The target was PurS, a subunit of Helicobacter phosphoribosylformylglycinamidine synthase: MQVKAIVSLKDGVLDPQAKAIYHALHSCGFSMLKDIKLAREITLELDTDDEATALRIVDEMCKELLANLVIEDYRVQRP

The starting binder was an antibody Fv: VH: QVQLQESGPGLVKPSETLSLTCTVSGGSILSDDYDLGWIRQPPGKGLEWIGSIDYEGFAYYNPSLKSRVTISVDTSKNQFSLKMNSMTAADTAVYYCARLDEEEIDGTGTGYLLAPVYWGQGTLVTVSS VL: QSALTQPPSVSGAPGQRVAISCTGSSANVGSRIIVHWYQQLPRTAPKLLIYGNSNRASGVPDRFSGSQSGTSASLVITGLQPEDEADYFCQSVKGGVGRLVFGTGTKVTVL

Co-folded model of the target and the binder:
């Protein structure tokens, strides 16, 4: 069963990678760009057919490792 | 110890350009630990961020003001400046310069807090015919 | 243009507790907000009180505290003093590139 976790910085946290990309795109002439926000999508293939189990395990993976909960939020997408 | 002081005209005519300067004392004007910013407050109202400039010299502007705002740095004078074109009565406000400190949250370099920690005393700019 | 909402005013008698909310709009499930809090006395520049939701700035009395739950943050003043009568603003960063946003402001009145 495939499950996705979307990880992004919390509201109020400056993203230096987003800032660098924004700067580079403006230097390339994309001056209509007002802002940029980045996220990472983590796609997990799990050996289970039980959706509730899969969602719980992925949530635990996020809390343990996949997200830095000091500065990041995550959401687990249903398959 | 770090001090910021705004200077510039207190009165600007409609359609003219506002030019303000902020002098920084007690510290270096450029560092990868902070940005420099301009914030304004119309009398009796809330605070509005105008824009900021980082240690690489790249400026970031409030999208609602971007077309008429320029922020620049003069490191030889330890100063940074605001120019705002096409002033109207709605631009009457107290203008603050500020140092926006960046603090790495957990040592990973993934994200930073950003807050104006040091503020100038503010200068009232009135737009009147 | 700002997405940070505060009550326009709160009041309390000396010695009492007041709380000020700062609410961001969030379209994303699980999104949490990090805010900073400022005190602005009449005719003065804002002064940082709390940063990163709950950290007191240097010299700020213990009666000021901050917390966060969901997309909302709170500033609490316990043991309210007459000198606490001021405007209070929250501030955060919007988007990925460091656009500052301020709360609508709250006037604290000491009765």

The site comprised target loops Lys10–Asp15 and Lys34–Lys37, a helix bearing Pro16, Lys19, Tyr22 and His23, and the stretch Asn68–Asp73 with nearby Arg40. Numbering is sequential along each chain, and binder residues are marked heavy or light. All structures and binding outcomes were computed, not measured. Each variant was built on the best design so far, the baseline, and only predicted improvements were carried forward.

Light S31A changed a CDR-L1 serine that grazed target Asp11 and Asp73. It did essentially nothing to predicted binding. Alanine still brushed Asp73, and although backbone hydrogen bonds were lost elsewhere, the hydroxyl seemed dispensable.

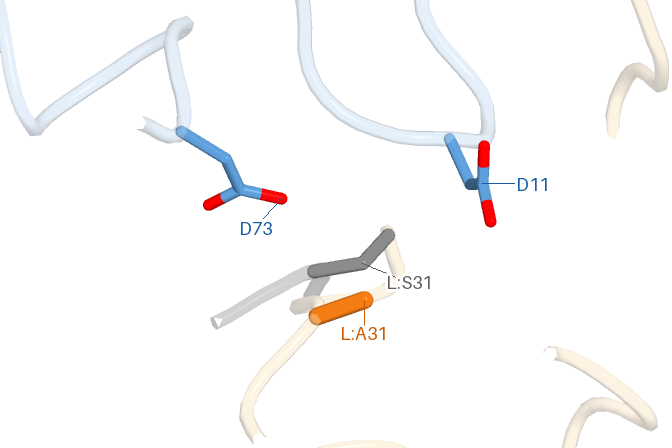
Light S31A beside target Asp11 and Asp73, with the old side chain gray, the new orange and the target blue. Only one of the repeated predictions is pictured each time, with dashes for its possible hydrogen bonds; the description keeps to bonds found in a majority of the models.

Heavy F58S replaced a CDR-H2 ring lying against target Tyr22, His23 and His26, while heavy G111V enlarged a CDR-H3 glycine skimming target Val13, Leu14, Pro16 and Ile71. Predicted binding went down. No reliable pose emerged, leaving lost packing and crowding as guesses.

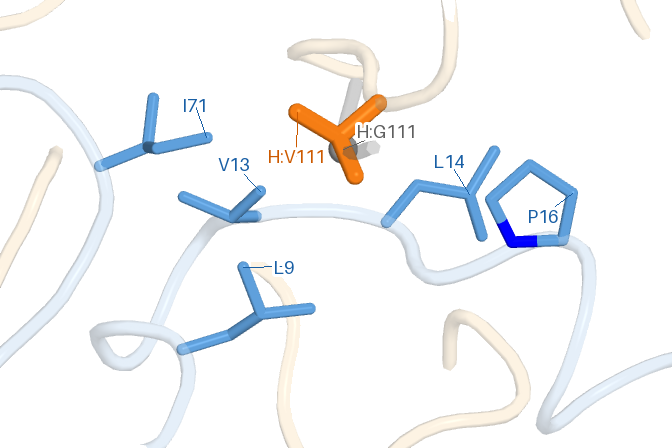
Heavy G111V among target Val13, Leu14, Pro16 and Ile71.

Heavy G111S changed that same glycine, alongside light G30A and S31F, both at positions grazing target Asp73. The variant was modelled as a weaker binder. It could not be placed confidently, so contacts offered no explanation.

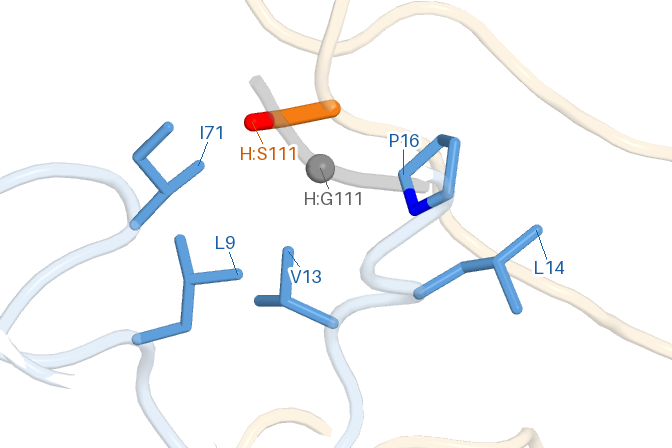
Heavy G111S among target Val13, Leu14, Pro16 and Ile71.

Heavy Y60M and Y112L replaced tyrosines resting, respectively, on target Lys19 and Tyr22 and on target Leu14 and Pro16. Predicted affinity was maintained. Methionine made no lasting contact, but leucine kept its predecessor's packing and backbone hydrogen bond to Leu14, suggesting that heavy 112 did not require a ring.

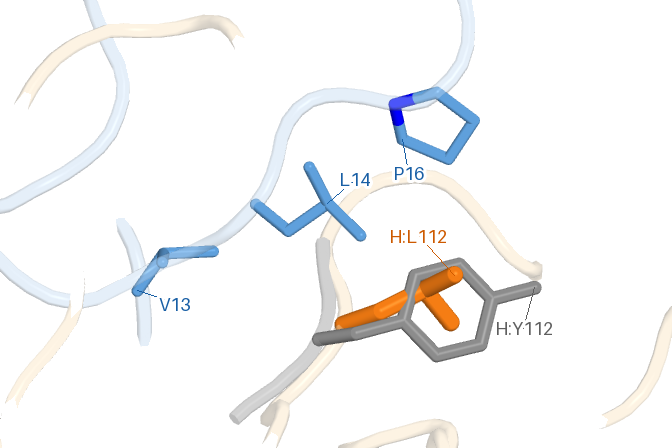
Heavy Y112L beside target Val13, Leu14 and Pro16.

Heavy D54T replaced a CDR-H2 aspartate salt-bridged to target Lys19, and heavy Y112F trimmed the tyrosine on target Leu14 and Pro16. Computed binding hardly moved. Phenylalanine preserved those contacts, while threonine only brushed Lys19, whose other acidic partners perhaps sufficed.

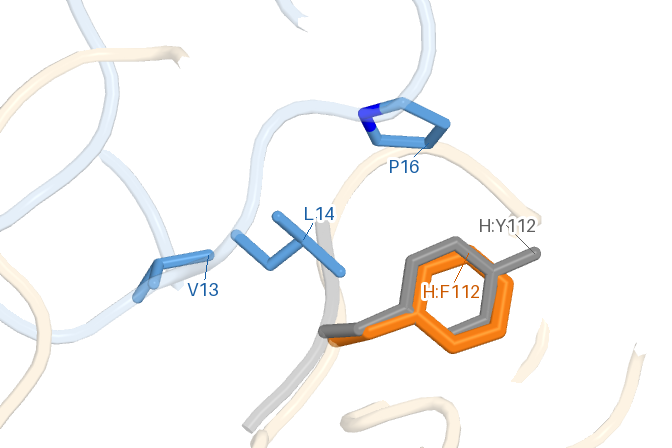
Heavy Y112F beside target Val13, Leu14 and Pro16.

Heavy Y60W enlarged the ring on target Lys19 and Tyr22, and heavy E102V replaced a CDR-H3 glutamate that paired with Lys19 and touched target Leu14. Predicted binding stayed flat. Tryptophan traded Tyr22 for target His23, and valine merely grazed Leu14. Again, one bridge to the lysine appeared expendable.

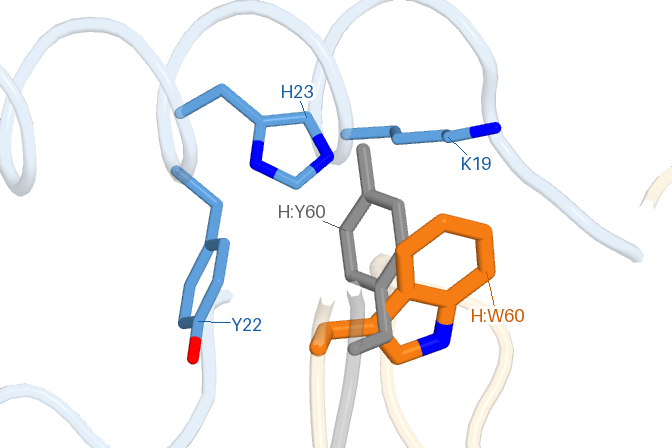
Heavy Y60W beside target Lys19, Tyr22 and His23.

Light G95K altered a CDR-L3 glycine in faint contact with target Val13, Asp35 and Ile36. The variant behaved as a poorer binder in the model. Its pose was uncertain, but a long lysine may not have fitted between the target loops.

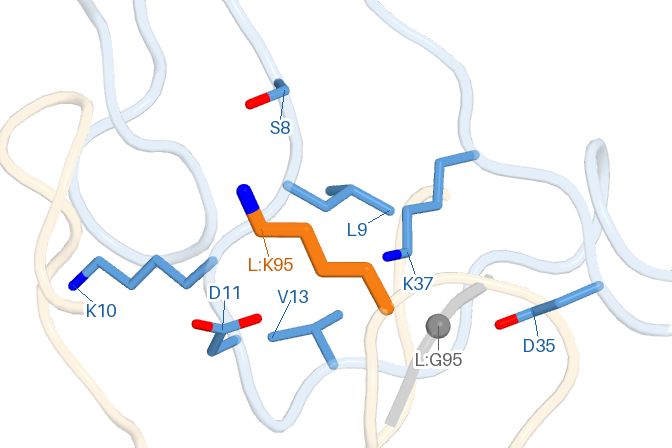
Light G95K near target Val13, Asp35 and Lys37.

Light I33L changed a residue brushing target Asp11, and light R99A removed an arginine salt-bridged to target Asp35. Expected affinity held. Leucine still brushed Asp11 and alanine made no stable contact. Either the bridge contributed little or new packing elsewhere on target Leu14 compensated.

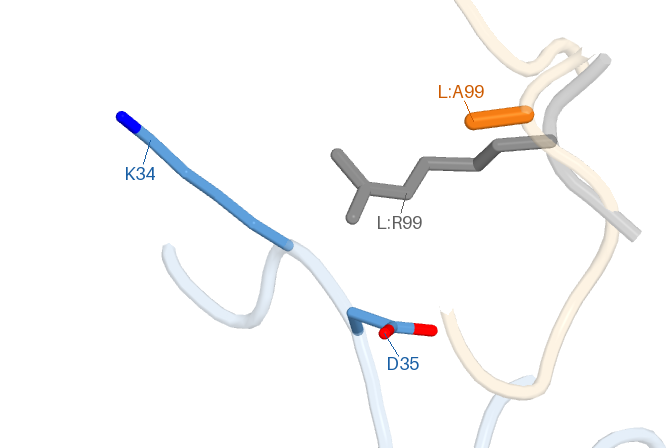
Light R99A beside target Lys34 and Asp35.

Light S31D made the serine near target Asp11 and Asp73 acidic. The predicted effect was negligible. The carboxylate sat near the like charge of Asp73, perhaps tolerated because this position was peripheral.

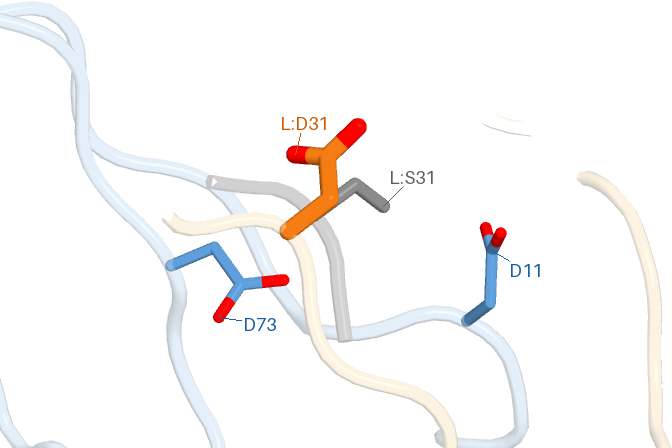
Light S31D beside target Asp11 and Asp73.

Light R32S shortened a CDR-L1 arginine that lay against target Lys10 and Asp73, its backbone bonding to target Asp11 and Asp73. Predicted binding rose, making this the baseline. Serine kept the backbone bonds and added a side-chain hydrogen bond to Asp73. That bond, and less positive charge beside Lys10, probably helped.

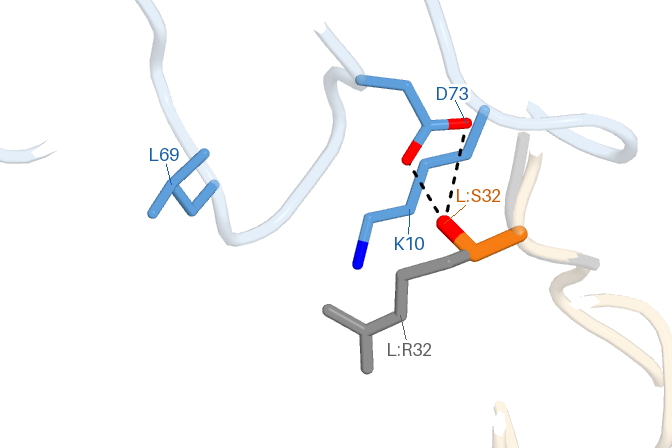
Light R32S beside target Lys10, Leu69 and Asp73.

Heavy T108S, at a residue grazing target Asn68, came with light G95S, between the target loops, and light V97S, where valine rested on target Tyr22. The variant was modelled as a stronger binder and became the baseline. Light Ser95 hydrogen-bonded to the backbone of target Asp15 and Ile36. Light Ser97 stayed on Tyr22 and added a hydrogen bond to target Asp35, while heavy Ser108 only skimmed target Ile71. Small hydroxyl side chains plausibly suited the polar loop edges, though no mutation was tested alone.

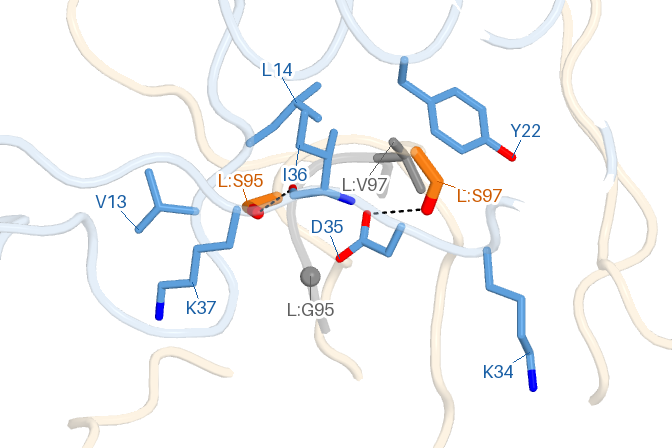
Light V97S and G95S near target Tyr22, Asp35 and Ile36.

Heavy E102L replaced a glutamate that by now lacked a stable contact, and heavy T110R replaced a CDR-H3 threonine lying on target Ile71. Predicted affinity improved, and both entered the baseline. Leucine brushed target Leu14, while arginine formed a salt bridge with target Glu72 despite the nearby positive charge of target Arg40. The bridge was a plausible contributor, but the mutations were not separated.

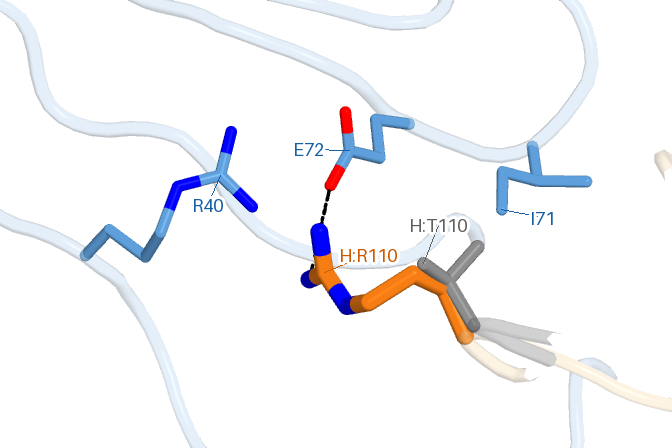
Heavy T110R beside target Arg40, Ile71 and Glu72.

Heavy D35K reversed a CDR-H1 charge paired with target Lys19, heavy R110S removed the partner of target Glu72, and heavy Y112T shrank the residue covering target Pro16. Together they sharply reduced predicted binding. Lysine now faced lysine, serine made only glancing contacts, and threonine kept the backbone bond but lost Pro16. Repulsion, lost bridges and lost packing could all have contributed.

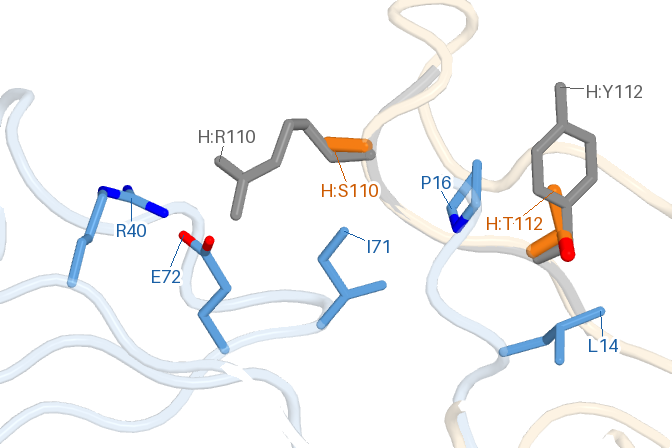
Heavy R110S and Y112T near target Leu14, Pro16 and Glu72.

Heavy Y60W, on target Lys19 and Tyr22, was combined with heavy G111R, near target Leu14 and Pro16, and light S97E, at the serine bonded to target Asp35. Predicted binding fell steeply. Tryptophan again shifted to target His23, arginine found little contact, glutamate lost the side-chain bond, and the bridge from heavy Asp35 to Lys19 disappeared. Since tryptophan had been tolerated earlier, bulk at heavy 111 or an acid beside target Asp35 seemed likelier causes.

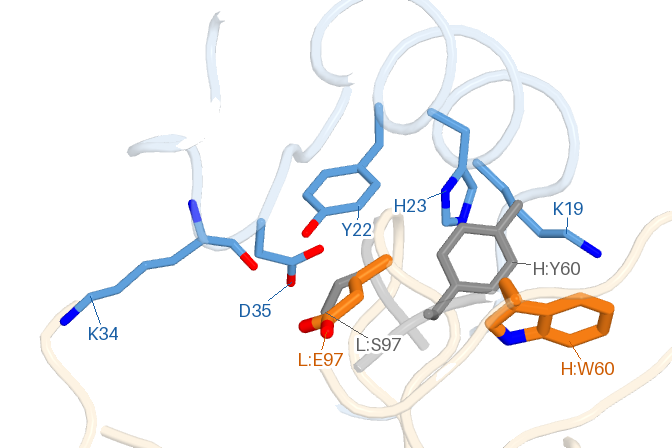
Light S97E and heavy Y60W near target Lys19, Tyr22, His23 and Asp35.

Light I33Y, S54N and K94R changed, respectively, a residue brushing target Asp11, a CDR-L2 residue without lasting contact, and a lysine against target Asp35. The variant was a weaker predicted binder. Tyrosine settled against Asp11, asparagine remained unengaged and arginine stayed on target Asp35, so the contacts did not explain the loss.

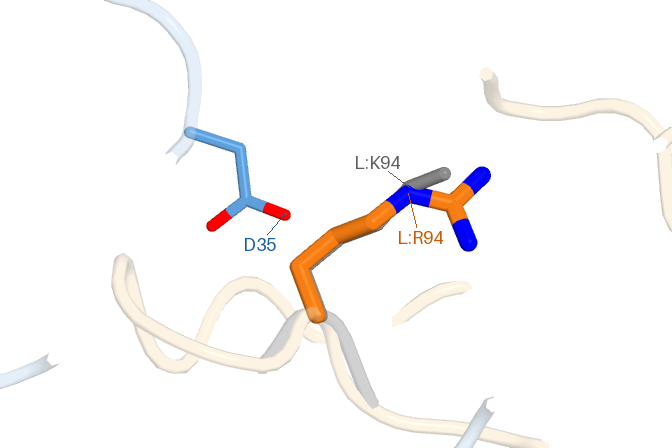
Light K94R beside target Asp35.

Light I34Y enlarged a CDR-L1 residue that touched target Lys10 and Val13 and shared a backbone bond with target Asp11. Computed affinity was about the same. Tyrosine kept these contacts and hydrogen-bonded to the backbone of target Val70, a gain perhaps offset by the cost of displacing water.

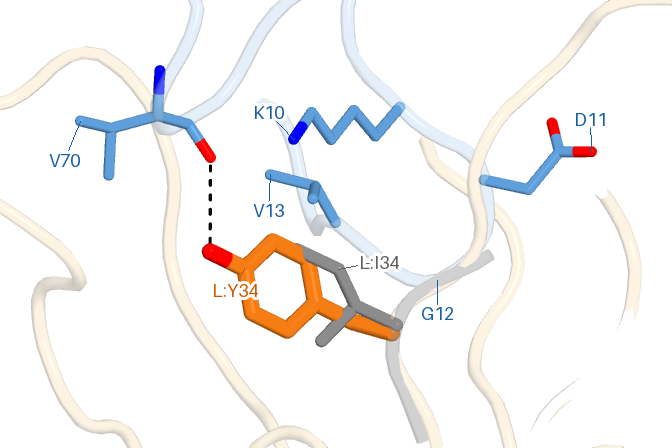
Light I34Y beside target Lys10, Val13 and Val70.

Light I34Y was tried again with heavy D35E, at the acid paired with target Lys19, and light V29A, at a residue without stable target contact. Predicted binding went up, and all three joined the baseline. Glutamate kept the bridge, tyrosine again reached target Val70, and alanine remained unengaged. Because tyrosine alone had been neutral, the gain probably required at least one of the others.

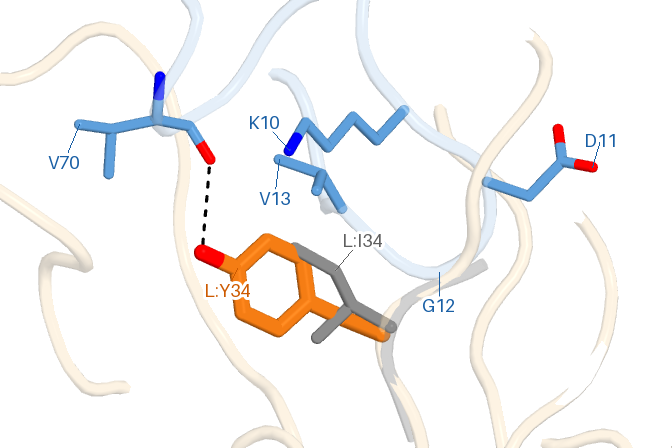
Light I34Y with target Lys10, Asp11, Val13 and Val70.

Heavy G109R and Y112T changed residues that respectively grazed and covered target Pro16, and light V93I extended a valine on target Gly12. Predicted affinity worsened. Isoleucine gained target Leu14, but arginine found no partner, threonine again lost Pro16, and heavy Asp54 lost its bridge to target Lys19. Uncovering the proline was a plausible cause, though never isolated.

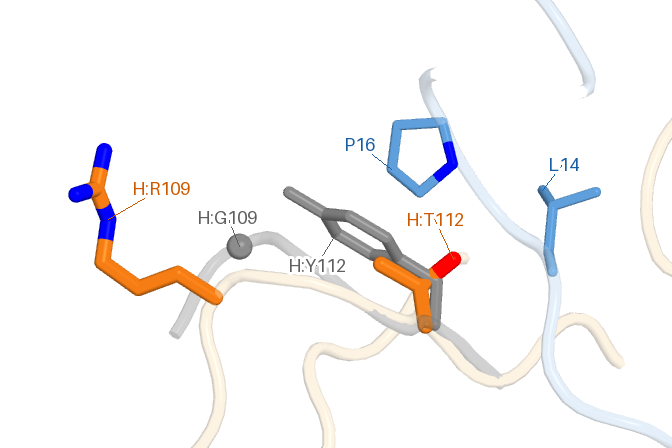
Heavy Y112T and G109R beside target Leu14 and Pro16.

The best design carried heavy D35E, E102L, T108S and T110R with light V29A, R32S, I34Y, G95S and V97S. It was predicted to bind far better than the start, through a confidently modelled interface.

Its sequence was: VH: QVQLQESGPGLVKPSETLSLTCTVSGGSILSDDYELGWIRQPPGKGLEWIGSIDYEGFAYYNPSLKSRVTISVDTSKNQFSLKMNSMTAADTAVYYCARLDLEEIDGSGRGYLLAPVYWGQGTLVTVSS VL: QSALTQPPSVSGAPGQRVAISCTGSSANAGSSIYVHWYQQLPRTAPKLLIYGNSNRASGVPDRFSGSQSGTSASLVITGLQPEDEADYFCQSVKSGSGRLVFGTGTKVTVL

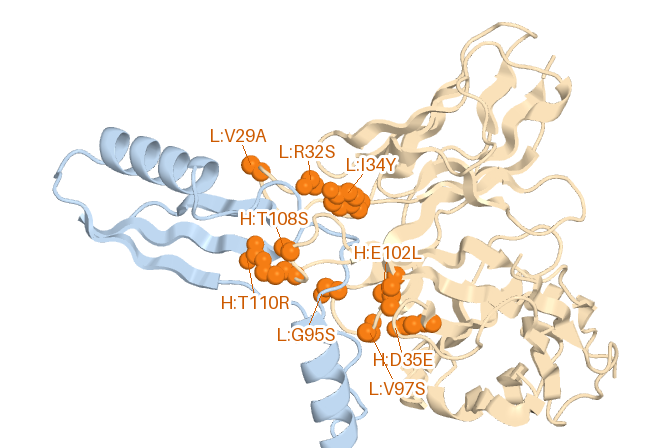
The final complex, with the target pale blue, the binder pale orange and side chains differing from the start as orange spheres.

Overall, the predictions favored backbone hydrogen bonds along the target loops, supported by small polar side chains: serine at light 32 for target Asp73, and at light 95 and 97 for target Ile36 and Asp35. They favored acids at heavy 35 and 54 around target Lys19, although the latter was replaceable early on, and arginine at heavy 110 facing target Glu72. Packing came from heavy Phe58 and Tyr60 on the helix, heavy Ile105 on target Val13 and Ile71, and light Tyr34 on target Lys10 and Val13. At heavy 112, tyrosine, phenylalanine or leucine could cover target Pro16.

The clearest mutation to avoid was lysine at light 95. On evidence from combined mutations only, the predictions also disfavored replacing heavy Gly111, shrinking heavy 58 to serine or heavy 112 to threonine, and placing like charges opposite target Lys19 or target Asp35.